# Fitting a nanobody to the strands of HslJ

The binding site on HslJ, a heat-shock protein from Aeromonadales, poses a problem of mixed chemistry. Its strands and loops display aromatic, small, polar and charged side chains close together, so a binder has to cover greasy surface without stranding the polar groups beside it.

Target sequence: MKIAILSASALLLTACSSGPSTVDSNLMHHHWNLSAIDGEAIDTNIKSDLEIAEHLTINGLAGCNRFFGSATIENNRLLADPLANTKMLCAPEEQAIEQAVLTTLGTGAKINNKGEQLELIGEQHTLTYTLADWM

Starting nanobody: EVQLVESGGGLVQPGGSLTLSCAASGFTISDDFMAWYRQAPGKKRELVAGIFSDGTTAYMDSVKGRFTISRDNAKNSVYLQMNSLRAEDTAVYYCATQPESRPSYDMVWGQGTLVTVSS

Predicted complex (target, then binder):
């Protein structure tokens, strides 16, 4: 019986697999550590980071508060909306960092991805991240 | 293996209520960030609500006061109570986590449960 052929139906299923899911392969699926704001290095004792994952989900530690949300990338600009975060009172330097990070992500930033360094250039601040590669 | 399985979706009228459940296996949720995201056809997947390991919760603005995320560590499950549902709440709802035991950039997702709000 030739009909059992296996045939065409299998091929139709594969047509659904490829995805416009990868906007920038070096941007997504990496851990980014904040290293500078507006060209000024941040205190090495303050940890601030950012992850962008599948479906353009976004999360990290802004200053002393963690955030998570959803991003869009249009015309090489990143916007995190919605963006939610915890509401702890930060020490003053952490507060300044957190405000810069959350404002930049929440109001939009131009992406300048240099591979091991990522800049997010917003209206008020430029955030510089360094690639963190944990094994 | 780490898995999340959503349930509780369905068809409901505007103003109605639903409770979504997310059962976790392969890890213990008590130490992990847990969240609900949703995706309507043709739209981006968006955060709805999250619960951090210390019990702190966060919500997108459009669902505050209507939705409540909660966690039952004994049942290793996360819930989303949805009240006062509106047509714009129609979407596939996904449970998601980033397990603390994994140094991973990616979140772990369930398969999703459909919520349809329609008169």
């Amino acid at each position: 019986m030739k009909i059992a052929i296996l045939s065409a139906s299998a091929l139709l299923l594969t047509a659904c697999s490829s995805g416009p899911s990868t906007v920038d392969s070096n941007l997504m699926h990496h851990h980014w550590n904040l290293s500078a704001i507006d060209g000024e290095a941040i205190d090495t004792n303050i940890k601030s980071d950012l992850e962008i994952a599948e479906h353009l989900t976004i999360n990290g530690l802004a200053g002393c508060n963690r955030f998570f949300g959803s991003a869009t990338i249009e015309n090489n600009r990143l916007l995190a909306d919605p963006l939610a975060n915890t509401k702890m009172l930060c020490a003053p330097e952490e507060q300044a960092i957190e405000q810069a990070v959350l404002t930049t992500l929440g109001t939009g930033a131009k992406i300048n991805n240099k591979g091991e360094q990522l800049e997010l250039i917003g209206e008020q601040h430029t955030l510089t991240y360094t690639l963190a590669d944990w094994m | 293996e780490v898995q999340l399985v959503e349930s509780g979706g369905g068809l409901v009228q505007p103003g109605g209520s639903l409770t979504l459940s997310c059962a976790a296996s392969g890890f213990t949720i008590s130490d992990d960030f847990m969240a609900w995201y949703r995706q309507a056809p043709g739209k981006k997947r968006e955060l709805v609500a999250g619960i951090f390991s210390d019990g702190t919760t966060a919500y997108m603005d459009s669902v505050k006061g209507r939705f409540t995320i909660s966690r039952d560590n004994a049942k290793n499950s996360v819930y989303l109570q949805m009240n006062s549902l509106r047509a714009e709440d129609t979407a596939v709802y996904y449970c998601a986590t980033q397990p603390e035991s994994r140094p991973s950039y990616d979140m772990v997702w369930g398969q999703g449960t459909l919520v349809t709000v329609s008169s």

Every structure and binding change here is a computational prediction, not a measurement. Residues are numbered sequentially along each chain, rather than by an antibody scheme. Each mutant is built on the running best and compared with it, and replacements are always in the binder.

## The CDR2 edge

A58R is expected to weaken the complex. The binder's A58 rests against the target's A84, whereas the mutant has no reliable placement. A long, charged arginine probably fits poorly where two alanines meet. The starting design stays.

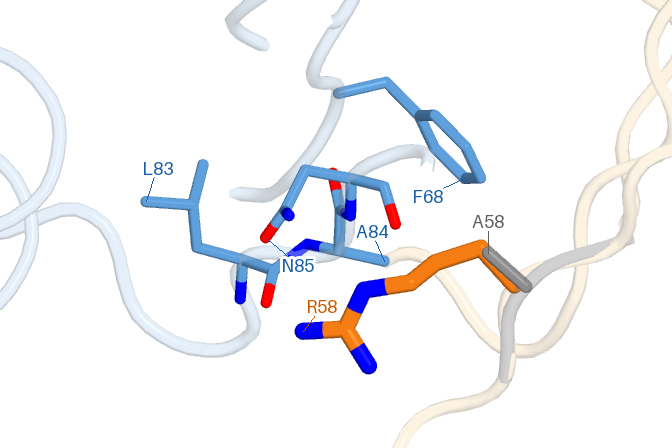
A58R laid onto the earlier pose, with the old side chain gray, the new one orange and target F68, L83, A84 and N85 blue. Only one of the repeated predictions is pictured each time, with dashes for its possible hydrogen bonds; some don't hold up in repeat predictions, and the text doesn't count them.

The model says T56Q strengthens the interface. Like threonine, glutamine lies against target T86, but it also hydrogen-bonds to the backbone of target K87. Elsewhere, binder M107 gains contact with target T57. A more flexible polar side chain may suit this loop, though the new bond need not be the cause. This mutant becomes the running best.

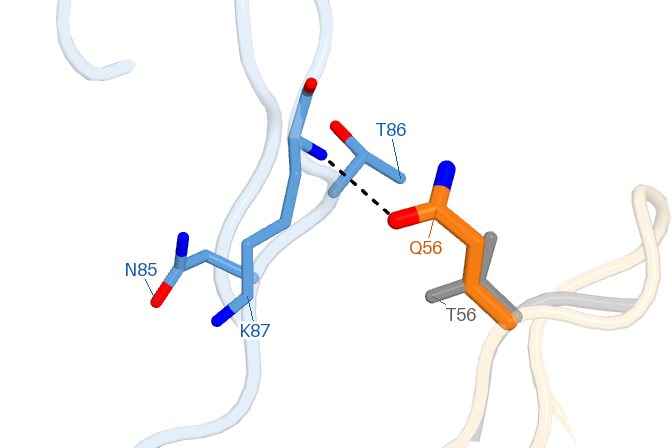
T56Q beside target N85, T86 and K87, with the old binder laid onto the new pose.

## The patch around target F68

With F33V/F52E/S101A, the binder is predicted to hold the target far less firmly. Binder F33 in CDR1 and F52 in CDR2 both cover target F68 and A84, and F52 extends to target N85 and T86. S101 in CDR3 has no lasting contact. No dependable pose emerges, perhaps because both rings are gone, and the mutant is dropped.

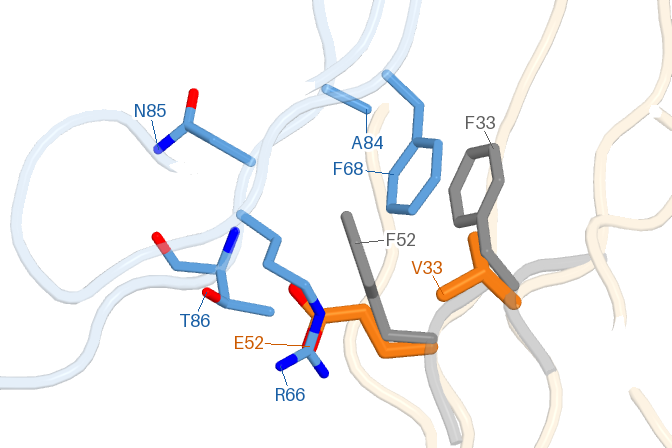
F52E and F33V laid onto the earlier pose near target R66, F68 and T86.

F52E alone is expected to weaken the complex greatly. A ring spanning the patch gives way to a carboxylate, and the binder's position again becomes uncertain. In this background, lost packing and the cost of shielding a charge from water are plausible causes. F52 stays.

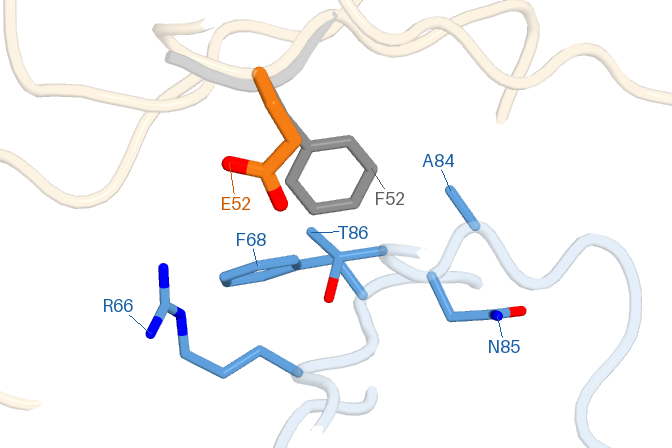
F52E laid onto the earlier pose near target R66, F68, A84, N85 and T86.

The model says F52L/P99A/M107G weakens the interface severely. Binder L52 keeps target F68, A84 and N85 but loses T86. In CDR3, P99 grazes target F68 and its alanine successor grazes R66 and F68, while G107 gives up methionine's contact with target T57. Binder Q56 and M60 also lose their packing against target T86 and P82, respectively. Thinner packing overall may explain the result, and none of these replacements is kept.

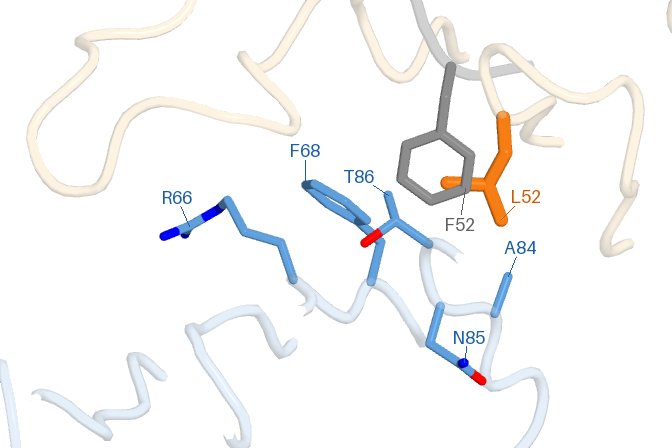
F52L with target R66, F68, A84, N85 and T86.

With F33I/Q56S/E100K, the predicted hold is far looser, and the mutant is set aside. In the running best, F33 covers target F68 and A84, Q56 meets target T86 and K87, and E100 in CDR3 leans on target F68 while its backbone hydrogen-bonds to target R66. The new contacts cannot be assigned reliably, but lysine near that arginine could be unfavorable.

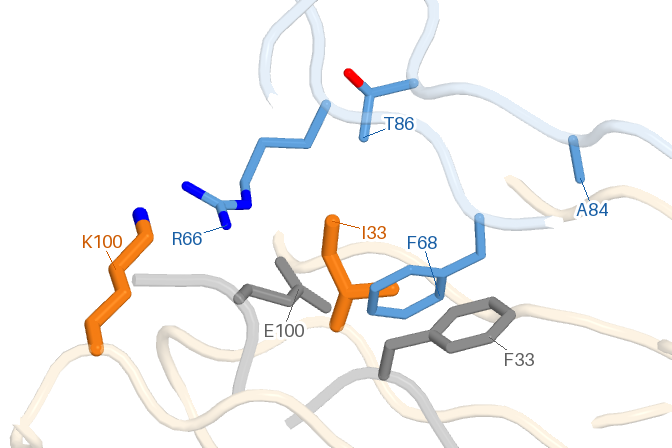
F33I and E100K with target R66, F68, A84 and T86.

F33L/Q56S/E100K/S104L is expected to weaken the complex sharply. It disturbs the same contacts and adds a leucine at CDR3 position 104, where serine has no regular partner. Again there is no trustworthy pose. The shared Q56S/E100K pair could be responsible, but neither mutant isolates it. The running best stands.

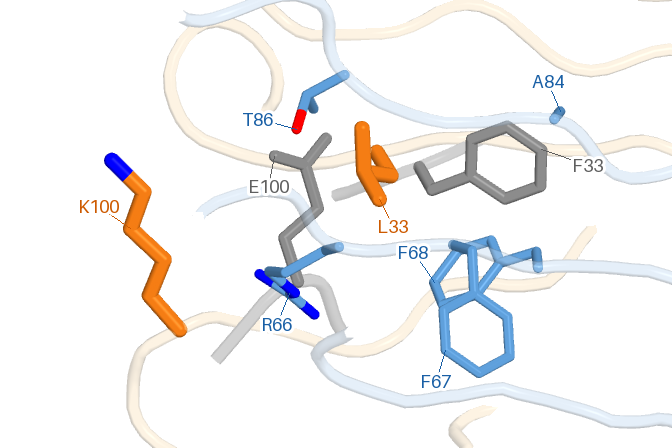
F33L and E100K with target R66, F67, F68, A84 and T86.

## The outer part of CDR1 and the CDR3 flank

The model says T28N leaves the interface about as strong as before. Neither threonine nor asparagine at this CDR1 position makes steady contact with HslJ, so the target probably feels little of this polar swap. T28 is retained.

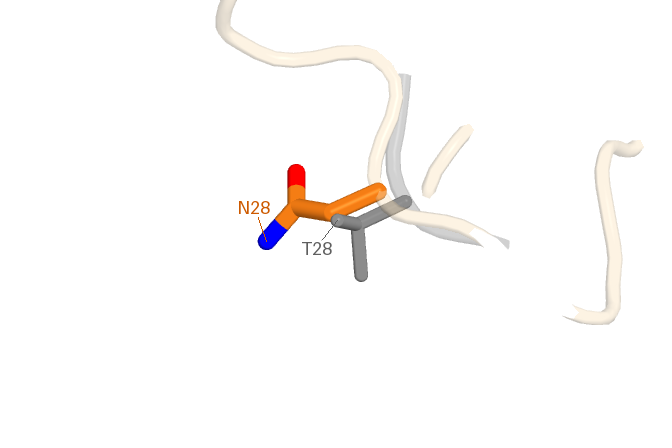
T28N, with no target residue close enough to draw.

With Q56M/E100Q/Y105T/M107N, the binder is predicted to grip much less firmly. Besides altering binder positions 56 and 100, this shortens two CDR3 side chains: Y105, which lies on target H31 and E51, and M107, which lies on target T57. Reduced packing may contribute, but the pose is too uncertain to tell. The mutant is discarded.

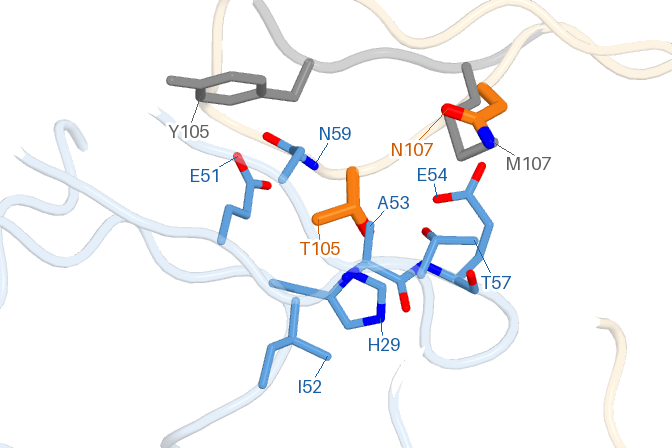
Y105T and M107N laid onto the earlier pose near target H29, E51, E54 and T57.

## Between target R66 and the T86 loop

F52Y/P99T/E100R is expected to weaken the complex greatly, and is not kept. All three original residues touch target F68, although P99 only just does. The replacements add a hydroxyl to a packed ring, release proline's backbone constraint and bring positive charge toward target R66. Any of these might hurt, and no clear pose separates them.

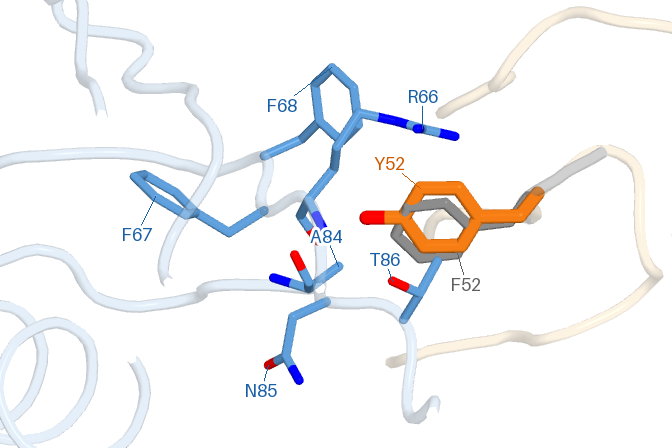
F52Y laid onto the earlier pose near target R66, F68, A84 and T86.

The model says Q56D leaves the interface's strength roughly intact. Aspartate merely brushes target K87, without glutamine's hydrogen bond there or its packing on target T86. Those contacts therefore seem dispensable, and what suits this position may be a polar side chain without threonine's branch near the backbone. Q56 stays.

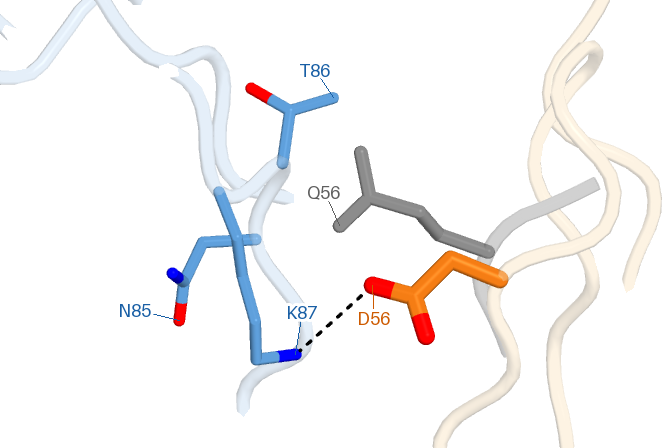
Q56D with target N85, T86 and K87.

With F33I/F52N/P99E, the computed hold is far weaker. Both binder rings over target F68 and A84 disappear, and the proline skimming F68 becomes an acid. The mutant cannot be placed with confidence, possibly because nothing makes up for the lost packing. The running best is unchanged.

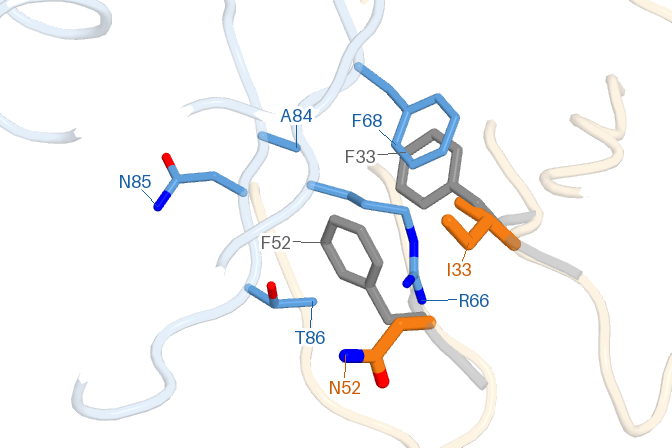
F33I and F52N laid onto the earlier pose near target R66, F68, A84 and T86.

F33V/F52E/D54G is expected to strengthen the complex. Binder V33 keeps target F68 and trades A84 for R66. Binder E52 leaves target F68, A84 and N85, lying instead against R66 and T86 and hydrogen-bonding to the latter. Framework K44 gains hydrogen bonds to the target backbone at S70 and D81, and binder Q56 reaches target M88.

Binder position 54 has no steady contact before or after, yet F52E fares badly in both earlier mutants that keep D54. Glycine may let CDR2 bend to give glutamate polar partners, or help by removing a nearby negative charge, though D54G is never tested alone. All three replacements enter the running best.

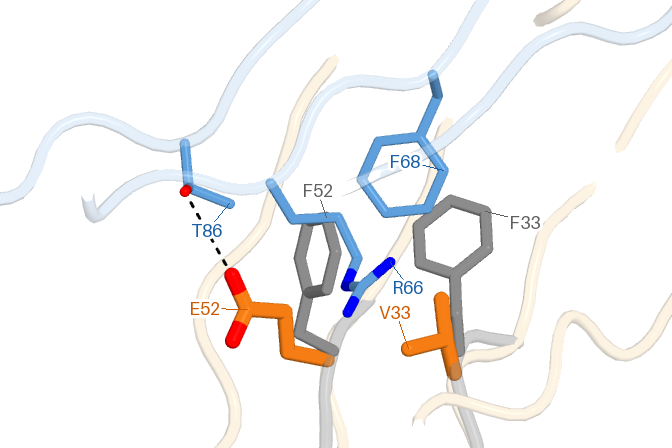
F52E and F33V near target R66, F68 and T86, with the old binder laid onto the new pose.

The model says V33I/E52K/Q98V weakens the interface severely. Binder V33 and E52 both sit against target R66, while Q98 in CDR3 meets target N59. Reversing the charge beside that arginine is a plausible cause, but the mutant has no convincing pose and the other replacements may contribute. It is not carried forward.

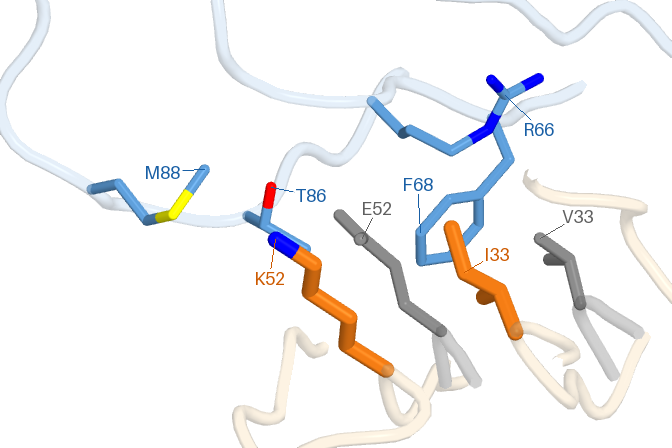
E52K and V33I with target R66, F68, T86 and M88.

## CDR1 and the CDR3 side near target E51

With I29L/D31G/E100G/Y105R, the binder is predicted to hold the target far more firmly. The two CDR1 positions have no lasting contacts in either form. Binder G100 gives up glutamate's salt bridge to target R66 and only grazes target E51. Binder R105 has no steady partner, whereas tyrosine meets target H31, E51 and M135.

Elsewhere, binder P99 settles against target E51, and binder M107 and W109 against target E54. Binder D106 escapes the like charge of E54 but loses a hydrogen bond to target H29, and binder E52 loses its bond to target T86. A less acidic CDR3 may sit better beside the target's glutamates, although the contacts do not fully explain so large a gain. All four replacements are kept, with no one of them singled out.

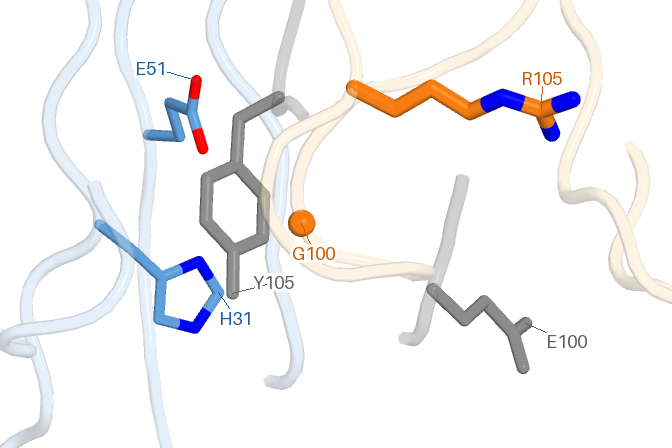
Y105R and E100G near target H31 and E51, with the old binder laid onto the new pose.

## The whole interface

The best design overall carries I29L/D31G/F33V/F52E/D54G/T56Q/E100G/Y105R and is predicted to bind far better than the start.

Final sequence: EVQLVESGGGLVQPGGSLTLSCAASGFTLSGDVMAWYRQAPGKKRELVAGIESGGQTAYMDSVKGRFTISRDNAKNSVYLQMNSLRAEDTAVYYCATQPGSRPSRDMVWGQGTLVTVSS

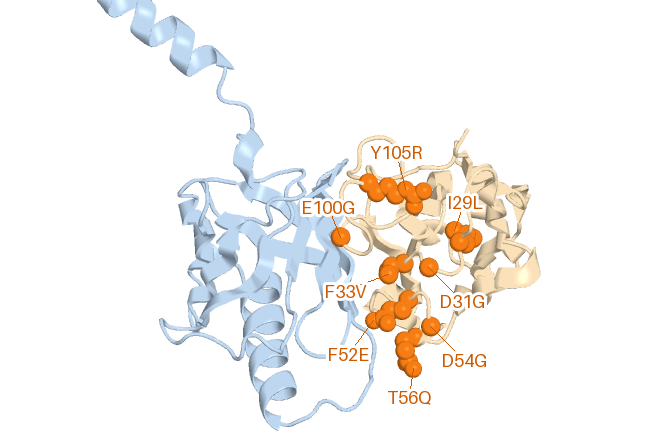
The final complex, with the target pale blue, the binder pale orange and side chains that differ from the start as orange spheres.

Much of the modelled interface rests on framework residues that are never varied. Binder Y37 and W109 put aromatic rings against target T57, L47 covers target F68 and G69, and E46 and M60 meet target P82. Binder K44 hydrogen-bonds to the backbone of target D81, and R45 to target H55.

In the binder's loops, the predictions favor a small residue at 58 and a polar one, glutamine or aspartate, at 56. Positions 33 and 52 work as phenylalanines, or better as valine and glutamate facing target R66 when glycine occupies 54. The favored CDR3 keeps Q98, P99 and M107 for packing and carries less negative charge, a change tested together with the CDR1 replacements at 29 and 31.

The predictions argue against arginine at 58 and against F52E on its own. They also disfavor the combinations that put a positive charge at 52 or 100, near target R66, or that shorten M107.